# Reshaping a nanobody against a SWIB/MDM2 domain

The surface this nanobody covers combines helices bearing aromatic and other hydrophobic side chains with a neighbouring loop rich in charges. It belongs to a SWIB/MDM2 domain-containing protein from Alphaproteobacteria. All structures here, and all verdicts on whether binding rises, falls or holds, are computed rather than measured.

Target sequence: MPDKAKSKPSEGKASGEVEGTKIAKPAKGNKPNALQQPLQPSAELGAVVGEEKLARGEAVSKVWAYIKANKLQNPKDGREILADDKLRKVFGKDKVTMFEMNKHLAQHLK

Starting nanobody: DVQLVESGGGLVQPGGSLRLSCAASESDISNDMIAWYRQGPGEQRELVAVITSKGKTDYADSVKGRFTISRDNAKNMVYLLMSNLRPEDTAVYYCNRVGEGPWGQGTQVTVSS

Structure prediction before any mutation:
Amino acid sequence: MPDKAKSKPSEGKASGEVEGTKIAKPAKGNKPNALQQPLQPSAELGAVVGEEKLARGEAVSKVWAYIKANKLQNPKDGREILADDKLRKVFGKDKVTMFEMNKHLAQHLK
Amino acid sequence: DVQLVESGGGLVQPGGSLRLSCAASESDISNDMIAWYRQGPGEQRELVAVITSKGKTDYADSVKGRFTISRDNAKNMVYLLMSNLRPEDTAVYYCNRVGEGPWGQGTQVTVSS
Repeated sequence: MPDKAKSKPSEGKASGEVEGTKIAKPAKGNKPNALQQPLQPSAELGAVVGEEKLARGEAVSKVWAYIKANKLQNPKDGREILADDKLRKVFGKDKVTMFEMNKHLAQHLK
Repeated sequence: DVQLVESGGGLVQPGGSLRLSCAASESDISNDMIAWYRQGPGEQRELVAVITSKGKTDYADSVKGRFTISRDNAKNMVYLLMSNLRPEDTAVYYCNRVGEGPWGQGTQVTVSS
């Protein structure tokens, strides 16, 4: 598996794959580097997940940790996320579904 | 934390159906919001369906009308009934409590003629 293979998702072209990251040797027959390429969070998302590049899955996990820690799920319907000031800058609105949230997060990772 | 175990995957022809199961043998999930996710070849893991503890559901647009998430709290189980399967539904499917890890090994669904 080429470690620097161009993987072409949407706008998050990541030809600048990590340099200096020490990852355990990957198993043969799988291409985790394309799915785990570090992406740059926007300034808005960075206020929640930090400013360093990270994989999209890591960003989603950190956002959920933030949501749970700040009790941002609608207590009557956990499918709905109620944005605080930081998340409103990411979502552009006060309420999103889990599916809408994931779309916004993808747009904030380049 | 005890991860959930996925099963029921397999090889199926386009237009076919499968029912996936999500089990937790040592923890009660009846009060948890449970979701199914999938990860196709070279793709990011994506949310497919979610069910609340009270049985409210939601789905990704790509599977609405074809997939049904359900739960049987007496059996401590969550299911994903997949109908009218397409090749693009080929993926490893995972279930989890929403917002939590770790992930199980998943169950492979392959839709191919």

Numbering runs sequentially along each chain, without an antibody scheme. In the starting model, the binder's CDR2 lies against target Arg79, while its CDR3 meets target Trp64, Lys68 and Met98. Binder framework residues cover target Leu35, Arg56, Met98 and Phe99. Each variant is made from the parent, meaning the best design so far, and compared with it. Substitutions always refer to the binder.

## 1. p.Met33Glu/p.Thr52Tyr/p.Lys56Trp/p.Glu100Trp

In the parent, Met33 of CDR1 rests on target Gly78 and Arg79. Thr52 and Lys56 of CDR2 also touch that arginine, and Glu100 of CDR3 forms a salt bridge with target Lys68.

The variant underperforms in silico. The binder shifts, Glu33 takes over the salt bridge, and Tyr52 and Trp56 lie against target Arg79. Trp100 finds little to touch, and binder Val98 loses its backbone hydrogen bond to target Lys68. The added bulk may unsettle the original fit.

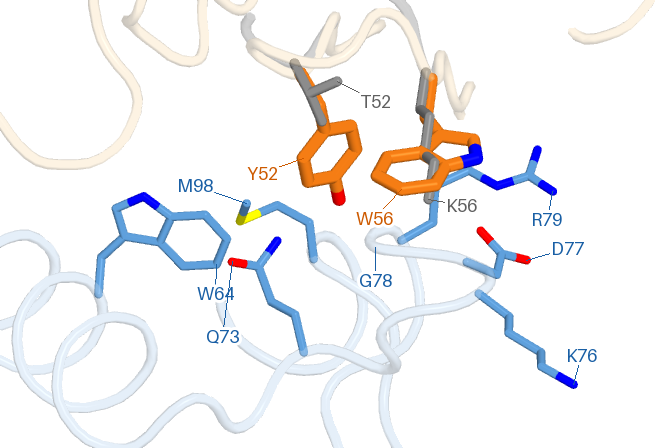
Substitutions p.Lys56Trp/p.Thr52Tyr, with old side chains in gray overlaid on the new pose, new ones in orange, and target residues including Trp64, Arg79 and Met98 in blue. Each close-up shows one of several predicted models, with close polar atoms joined by dashes; the text follows the consensus of the predictions, so the two can differ.

## 2. p.Thr52Tyr/p.Lys56Asp/p.Asp58Glu/p.Tyr59Phe

These substitutions all fall in CDR2, where Thr52 and Lys56 contact target Arg79. Asp58 leans on target Phe99, which Tyr59 only grazes.

Predicted binding is greatly reduced, and no reliable pose emerges. An aspartate near an arginine looks attractive on paper, but without a pose the loss cannot be traced to any contact.

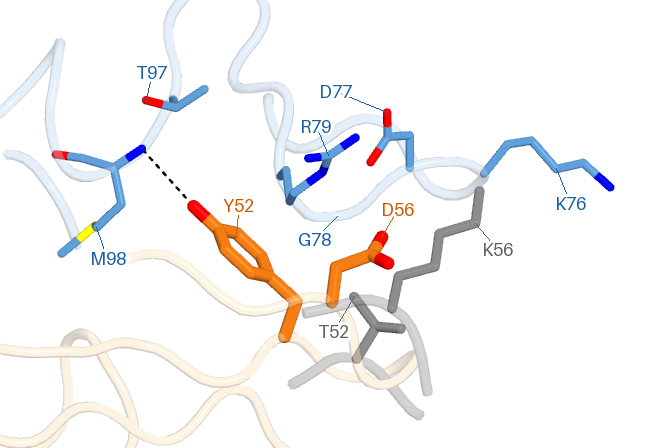
Substitutions p.Lys56Asp/p.Thr52Tyr with target Asp77, Arg79 and Met98.

## 3. p.Val50Leu/p.Lys56Asp/p.Tyr59Met/p.Gly99Ile

Val50 in CDR2 sits against target Arg79 and Met98, and Lys56 meets the same arginine. Tyr59 brushes target Phe99, while Gly99 in CDR3 skims target Trp64 and Lys68.

This variant underperforms by a wide margin in silico and cannot be placed with confidence. Crowding at positions 50 and 99 is one possible cause, and the new charge at 56 is another.

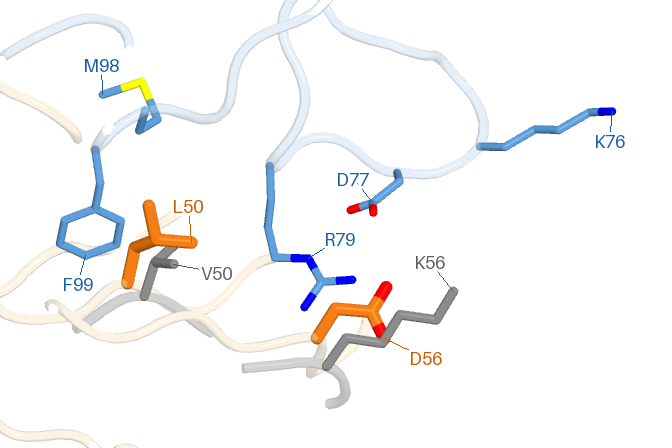
Substitutions p.Val50Leu/p.Lys56Asp with target Arg79, Met98 and Phe99.

## 4. p.Ser53Arg/p.Val98Glu

Ser53 in CDR2 has no lasting contact. Val98 in CDR3 nestles against target Trp64 and Met98 and makes a backbone hydrogen bond to target Lys68.

Predicted binding is reduced. Glu98 keeps the packing and hydrogen-bonds to target Trp64, but the bond to Lys68 disappears. Binder Trp103 also gains hydrogen bonds to target Gly57 and Ser61. These may not repay the cost of stripping water from a carboxylate in hydrophobic surroundings.

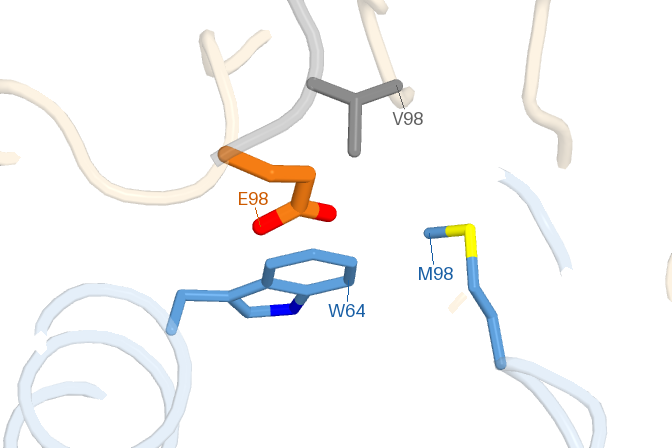
Substitution p.Val98Glu with target Trp64 and Met98.

## 5. p.Val50Pro/p.Tyr59Ser/p.Val98Ile/p.Glu100Asp

Both valines touch target Met98, with Val50 also on target Arg79 and Val98 on target Trp64. Tyr59 is peripheral, and Glu100 pairs with target Lys68.

The combination underperforms in silico. Pro50 trades target Arg79 for Phe99, and Ile98 packs as valine did but lacks the backbone bond to target Lys68. Asp100, perhaps too short, forms no salt bridge. Releasing the lysine plausibly contributes to the decline.

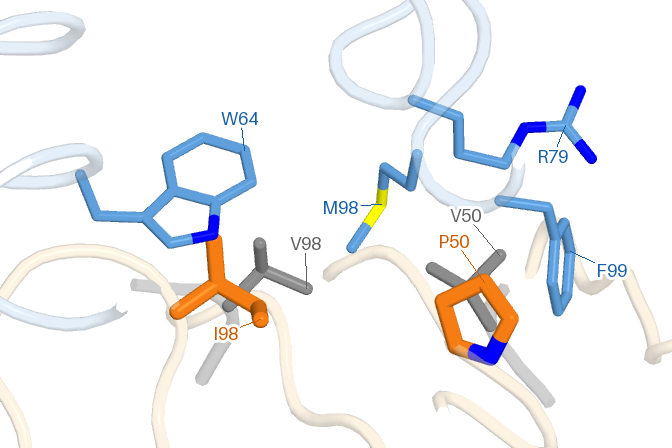
Substitutions p.Val98Ile/p.Val50Pro with target Trp64, Arg79, Met98 and Phe99.

## 6. p.Ser53Asn/p.Lys56Leu

Ser53 makes no stable contact, while Lys56 lies along target Arg79, placing positive charges close together.

Predicted binding is improved, and this variant becomes the parent. Leu56 rests against target Asp77 and Arg79, whereas Asn53 remains unengaged. Leucine probably preserves packing along the arginine while removing the repulsion, although the substitutions are not tested separately.

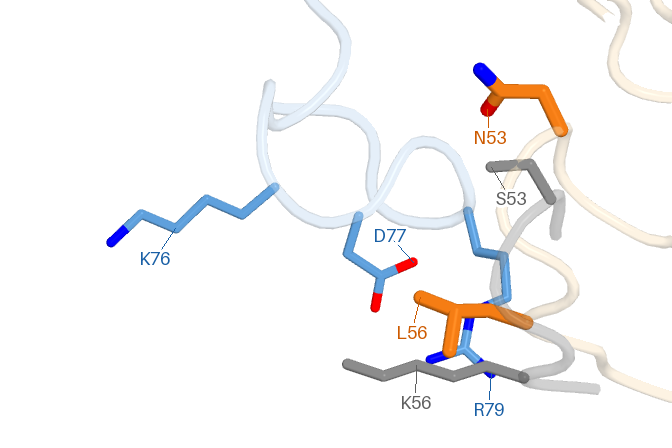
Substitutions p.Lys56Leu/p.Ser53Asn with target Lys76, Asp77 and Arg79.

## 7. p.Gly101Thr

Gly101 lies in CDR3 and has no consistent partner on the target.

The variant outperforms its parent in silico and is carried forward. Thr101 just reaches target Ser61, and binder Gln44 gains a hydrogen bond to the backbone of target Ala34. So light a touch from threonine explains little, but its branched side chain may steady a loop that glycine leaves flexible.

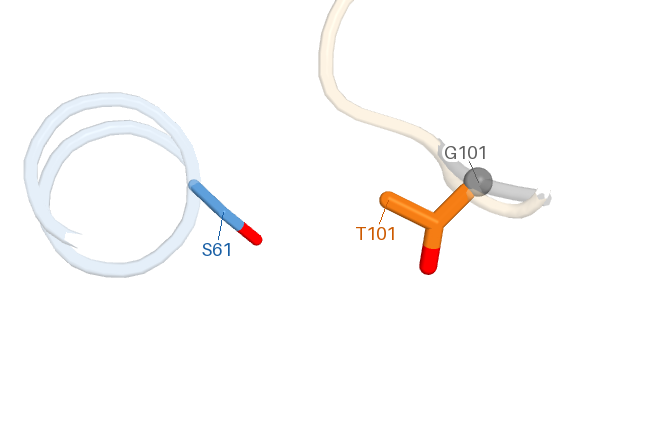
Substitution p.Gly101Thr with target Ser61, the old binder overlaid on the new pose.

## 8. p.Met33Thr/p.Asp58Val/p.Val98Tyr/p.Gly99Asp

Met33 covers target Gly78 and Arg79, and Asp58 meets target Phe99. Val98 fits against target Trp64 and Met98, while Gly99 lightly touches target Trp64 and Lys68.

Predicted binding falls sharply, leaving no trustworthy pose. The larger CDR3 residues may not fit against the helix, though the other substitutions could matter as much.

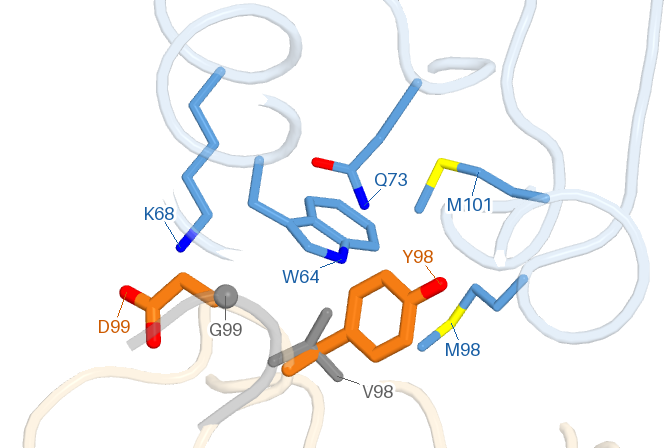
Substitutions p.Val98Tyr/p.Gly99Asp overlaid on the parent's pose, with target Trp64, Lys68 and Met98.

## 9. p.Leu56Trp

In the current parent, Leu56 lies against target Arg79.

With tryptophan here, predicted binding is reduced. The ring contacts target Asp77 and Arg79, but the binder moves and its Gln44 loses the hydrogen bond to target Ala34. A bulky residue seems to gain local contact at the expense of the fit elsewhere.

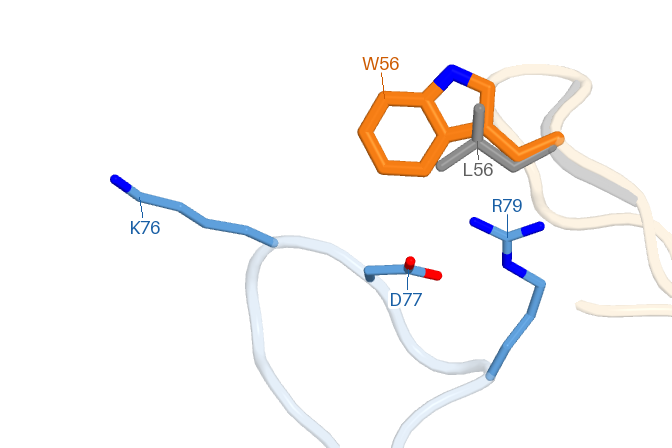
Substitution p.Leu56Trp with target Lys76, Asp77 and Arg79, the old binder overlaid on the new pose.

## 10. p.Asn31Asp/p.Met33Asn/p.Asn53Ser/p.Thr101Gly

Asn31 in CDR1 and Asn53 have no regular partners. Met33 rests on target Gly78 and Arg79, and Thr101 grazes target Ser61. Positions 53 and 101 return to their starting residues.

In silico, the variant underperforms. Asn33 only brushes target Gln73 and Gly78, while a shifted pose brings binder Thr52 onto target Gly78 and binder Glu100 onto target Val60. Undoing the helpful threonine likely contributes, as may the loss of methionine packing.

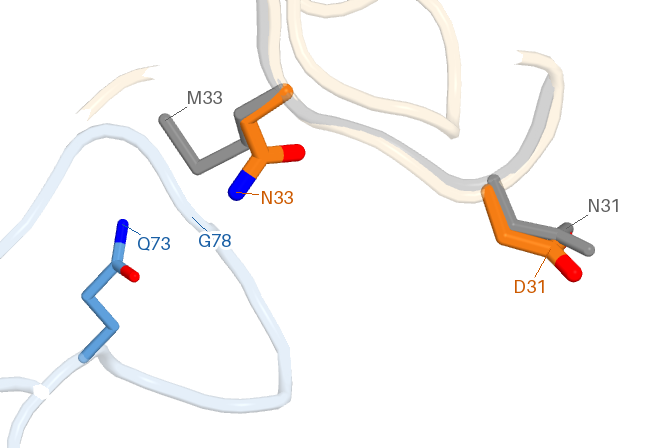
Substitutions p.Met33Asn/p.Asn31Asp with target Gln73 and Gly78, the old binder overlaid on the new pose.

## 11. p.Asp28Thr/p.Met33Asp/p.Gly55Ser/p.Thr57Glu

Asp28 in CDR1 and Gly55 in CDR2 make no sustained contact. Met33 lies on target Gly78 and Arg79, and Thr57 forms a backbone hydrogen bond to that arginine.

The variant outperforms in silico and becomes the parent. Asp33 hydrogen-bonds to target Gln73, Glu57 retains the backbone bond, and Thr28 and Ser55 stay unengaged. Binder Thr52 now meets target Gly78, and binder Lys54 hydrogen-bonds to the backbone of target Pro75. A better polar match to this loop may explain the gain, but no single substitution can claim it.

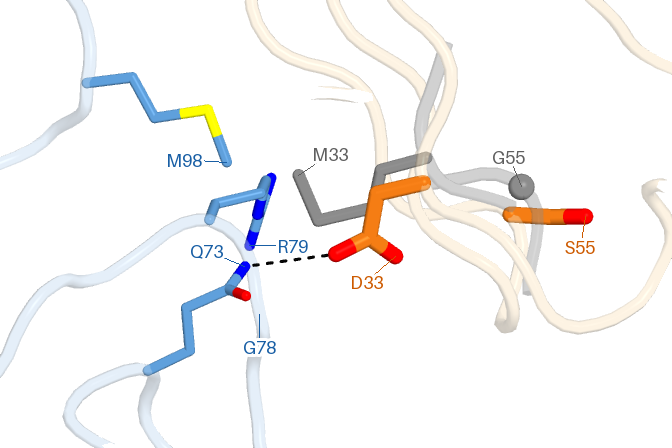
Substitutions p.Met33Asp/p.Gly55Ser with target Gln73, Gly78 and Arg79.

## 12. p.Leu56Asn/p.Asp58Tyr

Leu56 contacts target Asp77 and Arg79, and Asp58 now touches both Arg79 and Phe99 of the target.

A large drop in predicted binding follows, with no dependable pose. Asparagine may give up leucine's nonpolar packing, and tyrosine may be too large for the space aspartate occupies.

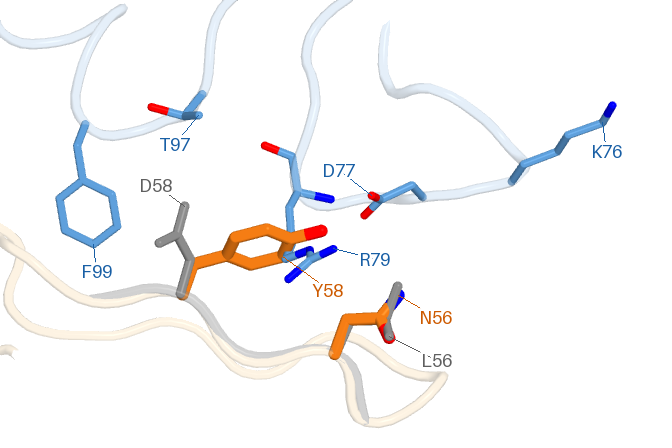
Substitutions p.Asp58Tyr/p.Leu56Asn overlaid on the parent's pose, with target Asp77, Arg79 and Phe99.

## 13. p.Val50Tyr/p.Leu56Met

Val50 sits on target Met98, and Leu56 on target Asp77 and Arg79.

The pair underperforms in silico. Met56 keeps leucine's partners, while Tyr50 touches target Arg79, Met98 and Phe99 and hydrogen-bonds to the arginine's backbone. These richer contacts do not explain the loss, though a shift in pose suggests that the ring needs more room than is available.

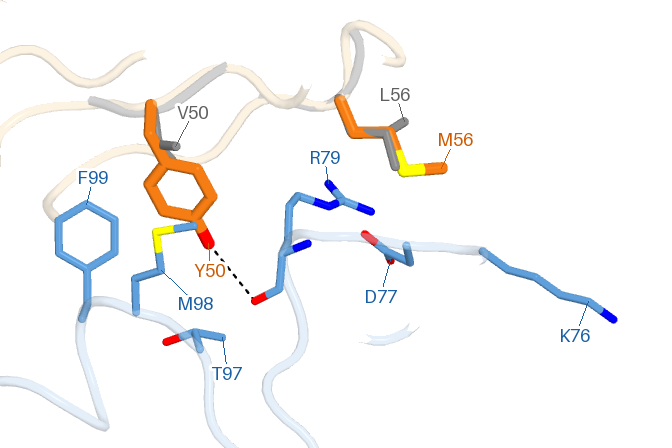
Substitutions p.Val50Tyr/p.Leu56Met with target Arg79, Met98 and Phe99, the old binder overlaid on the new pose.

## 14. p.Thr52Glu/p.Asp58Trp

Thr52 lies against target Gly78 and Arg79, and Asp58 against target Arg79 and Phe99.

Predicted binding is much reduced, and the binder's placement becomes uncertain. Glutamate could in principle pair with the arginine, but both replacements are larger and may crowd it.

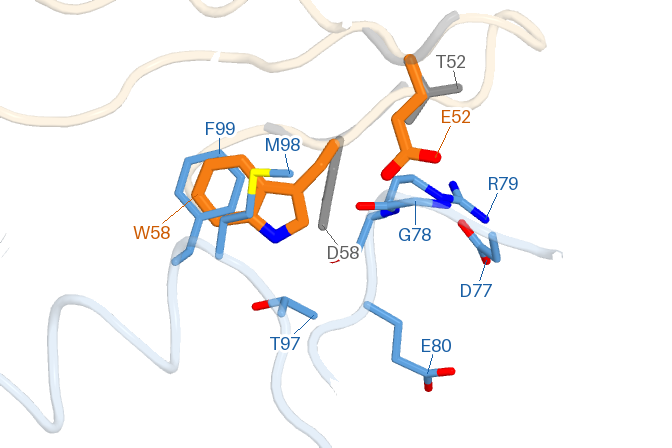
Substitutions p.Asp58Trp/p.Thr52Glu overlaid on the parent's pose, with target Gly78, Arg79 and Phe99.

## 15. p.Gly99Leu

Gly99 in CDR3 makes only glancing contact with target Trp64 and Lys68.

This variant underperforms severely in silico. Leu99 packs against both residues, but the pose changes and binder Val98 loses its backbone bond to target Lys68. Glycine probably allows a close approach or backbone shape that larger residues cannot, consistent with variants 3 and 8.

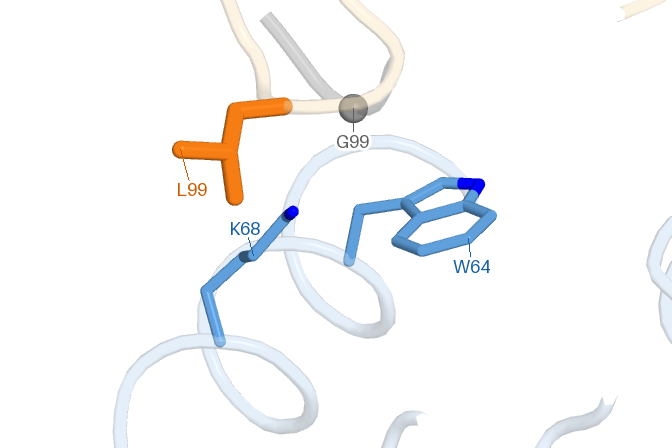
Substitution p.Gly99Leu with target Trp64 and Lys68, the old binder overlaid on the new pose.

## 16. p.Asp58Phe

Asp58, which touches target Arg79 and Phe99, is here replaced on its own.

Predicted binding is greatly reduced, and no credible pose remains. Aspartate's small size and negative charge probably suit the space beside the arginine. Variants carrying glutamate, valine, tyrosine or tryptophan here fare similarly, although each includes other substitutions.

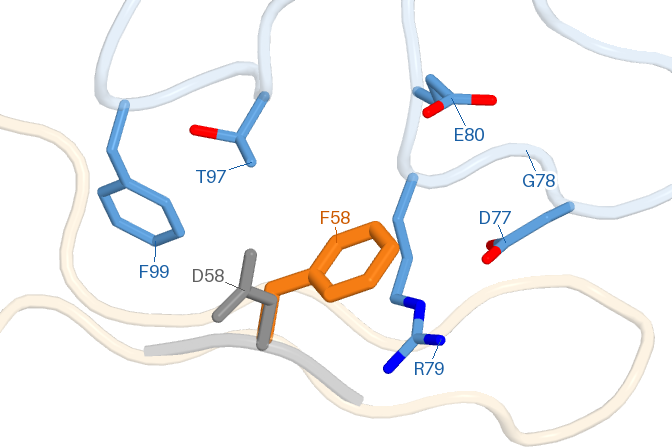
Substitution p.Asp58Phe overlaid on the parent's pose, with target Arg79, Thr97 and Phe99.

## The resulting design

Variant 11 is the best overall and far outperforms the starting nanobody in silico. With the substitutions inherited from variants 6 and 7, it carries p.Asp28Thr/p.Met33Asp/p.Ser53Asn/p.Gly55Ser/p.Lys56Leu/p.Thr57Glu/p.Gly101Thr, and its interface is predicted with confidence.

Final nanobody: DVQLVESGGGLVQPGGSLRLSCAASESTISNDDIAWYRQGPGEQRELVAVITNKSLEDYADSVKGRFTISRDNAKNMVYLLMSNLRPEDTAVYYCNRVGETPWGQGTQVTVSS

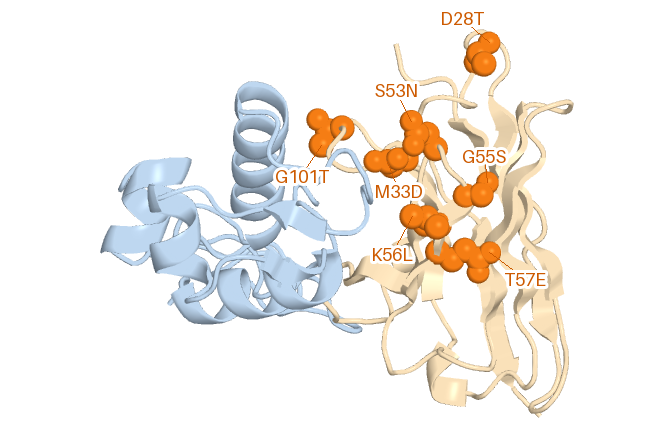
The final complex, with the target in pale blue, the binder in pale orange and side chains that differ from the start as orange spheres.

## What this target wants from a binder

Over target Trp64, Met98 and Phe99, the predictions favor modest hydrophobic side chains, supplied by binder Val50 and Val98 alongside the unvaried framework residues Leu47 and Ala60. They also favor holding target Lys68 through the backbone bond from binder Val98 and the salt bridge from Glu100. Within that CDR3 loop, single substitutions support glycine over leucine at 99 and threonine over glycine at 101.

Around target Arg79, the predictions favor binder Asp58, a small Thr52, an uncharged, medium-sized Leu56 and a backbone bond from position 57. Binder Asp33 and Lys54 extend the polar contacts to target Gln73 and Pro75, though that evidence comes from a combined change.

The predictions disfavor replacing binder Asp58 or Gly99 and placing tryptophan at 56. Less directly, they argue against a ring at 50 or a charge at 98. On this surface, extra contact from a larger side chain repeatedly comes with a displaced binder and weaker predicted binding.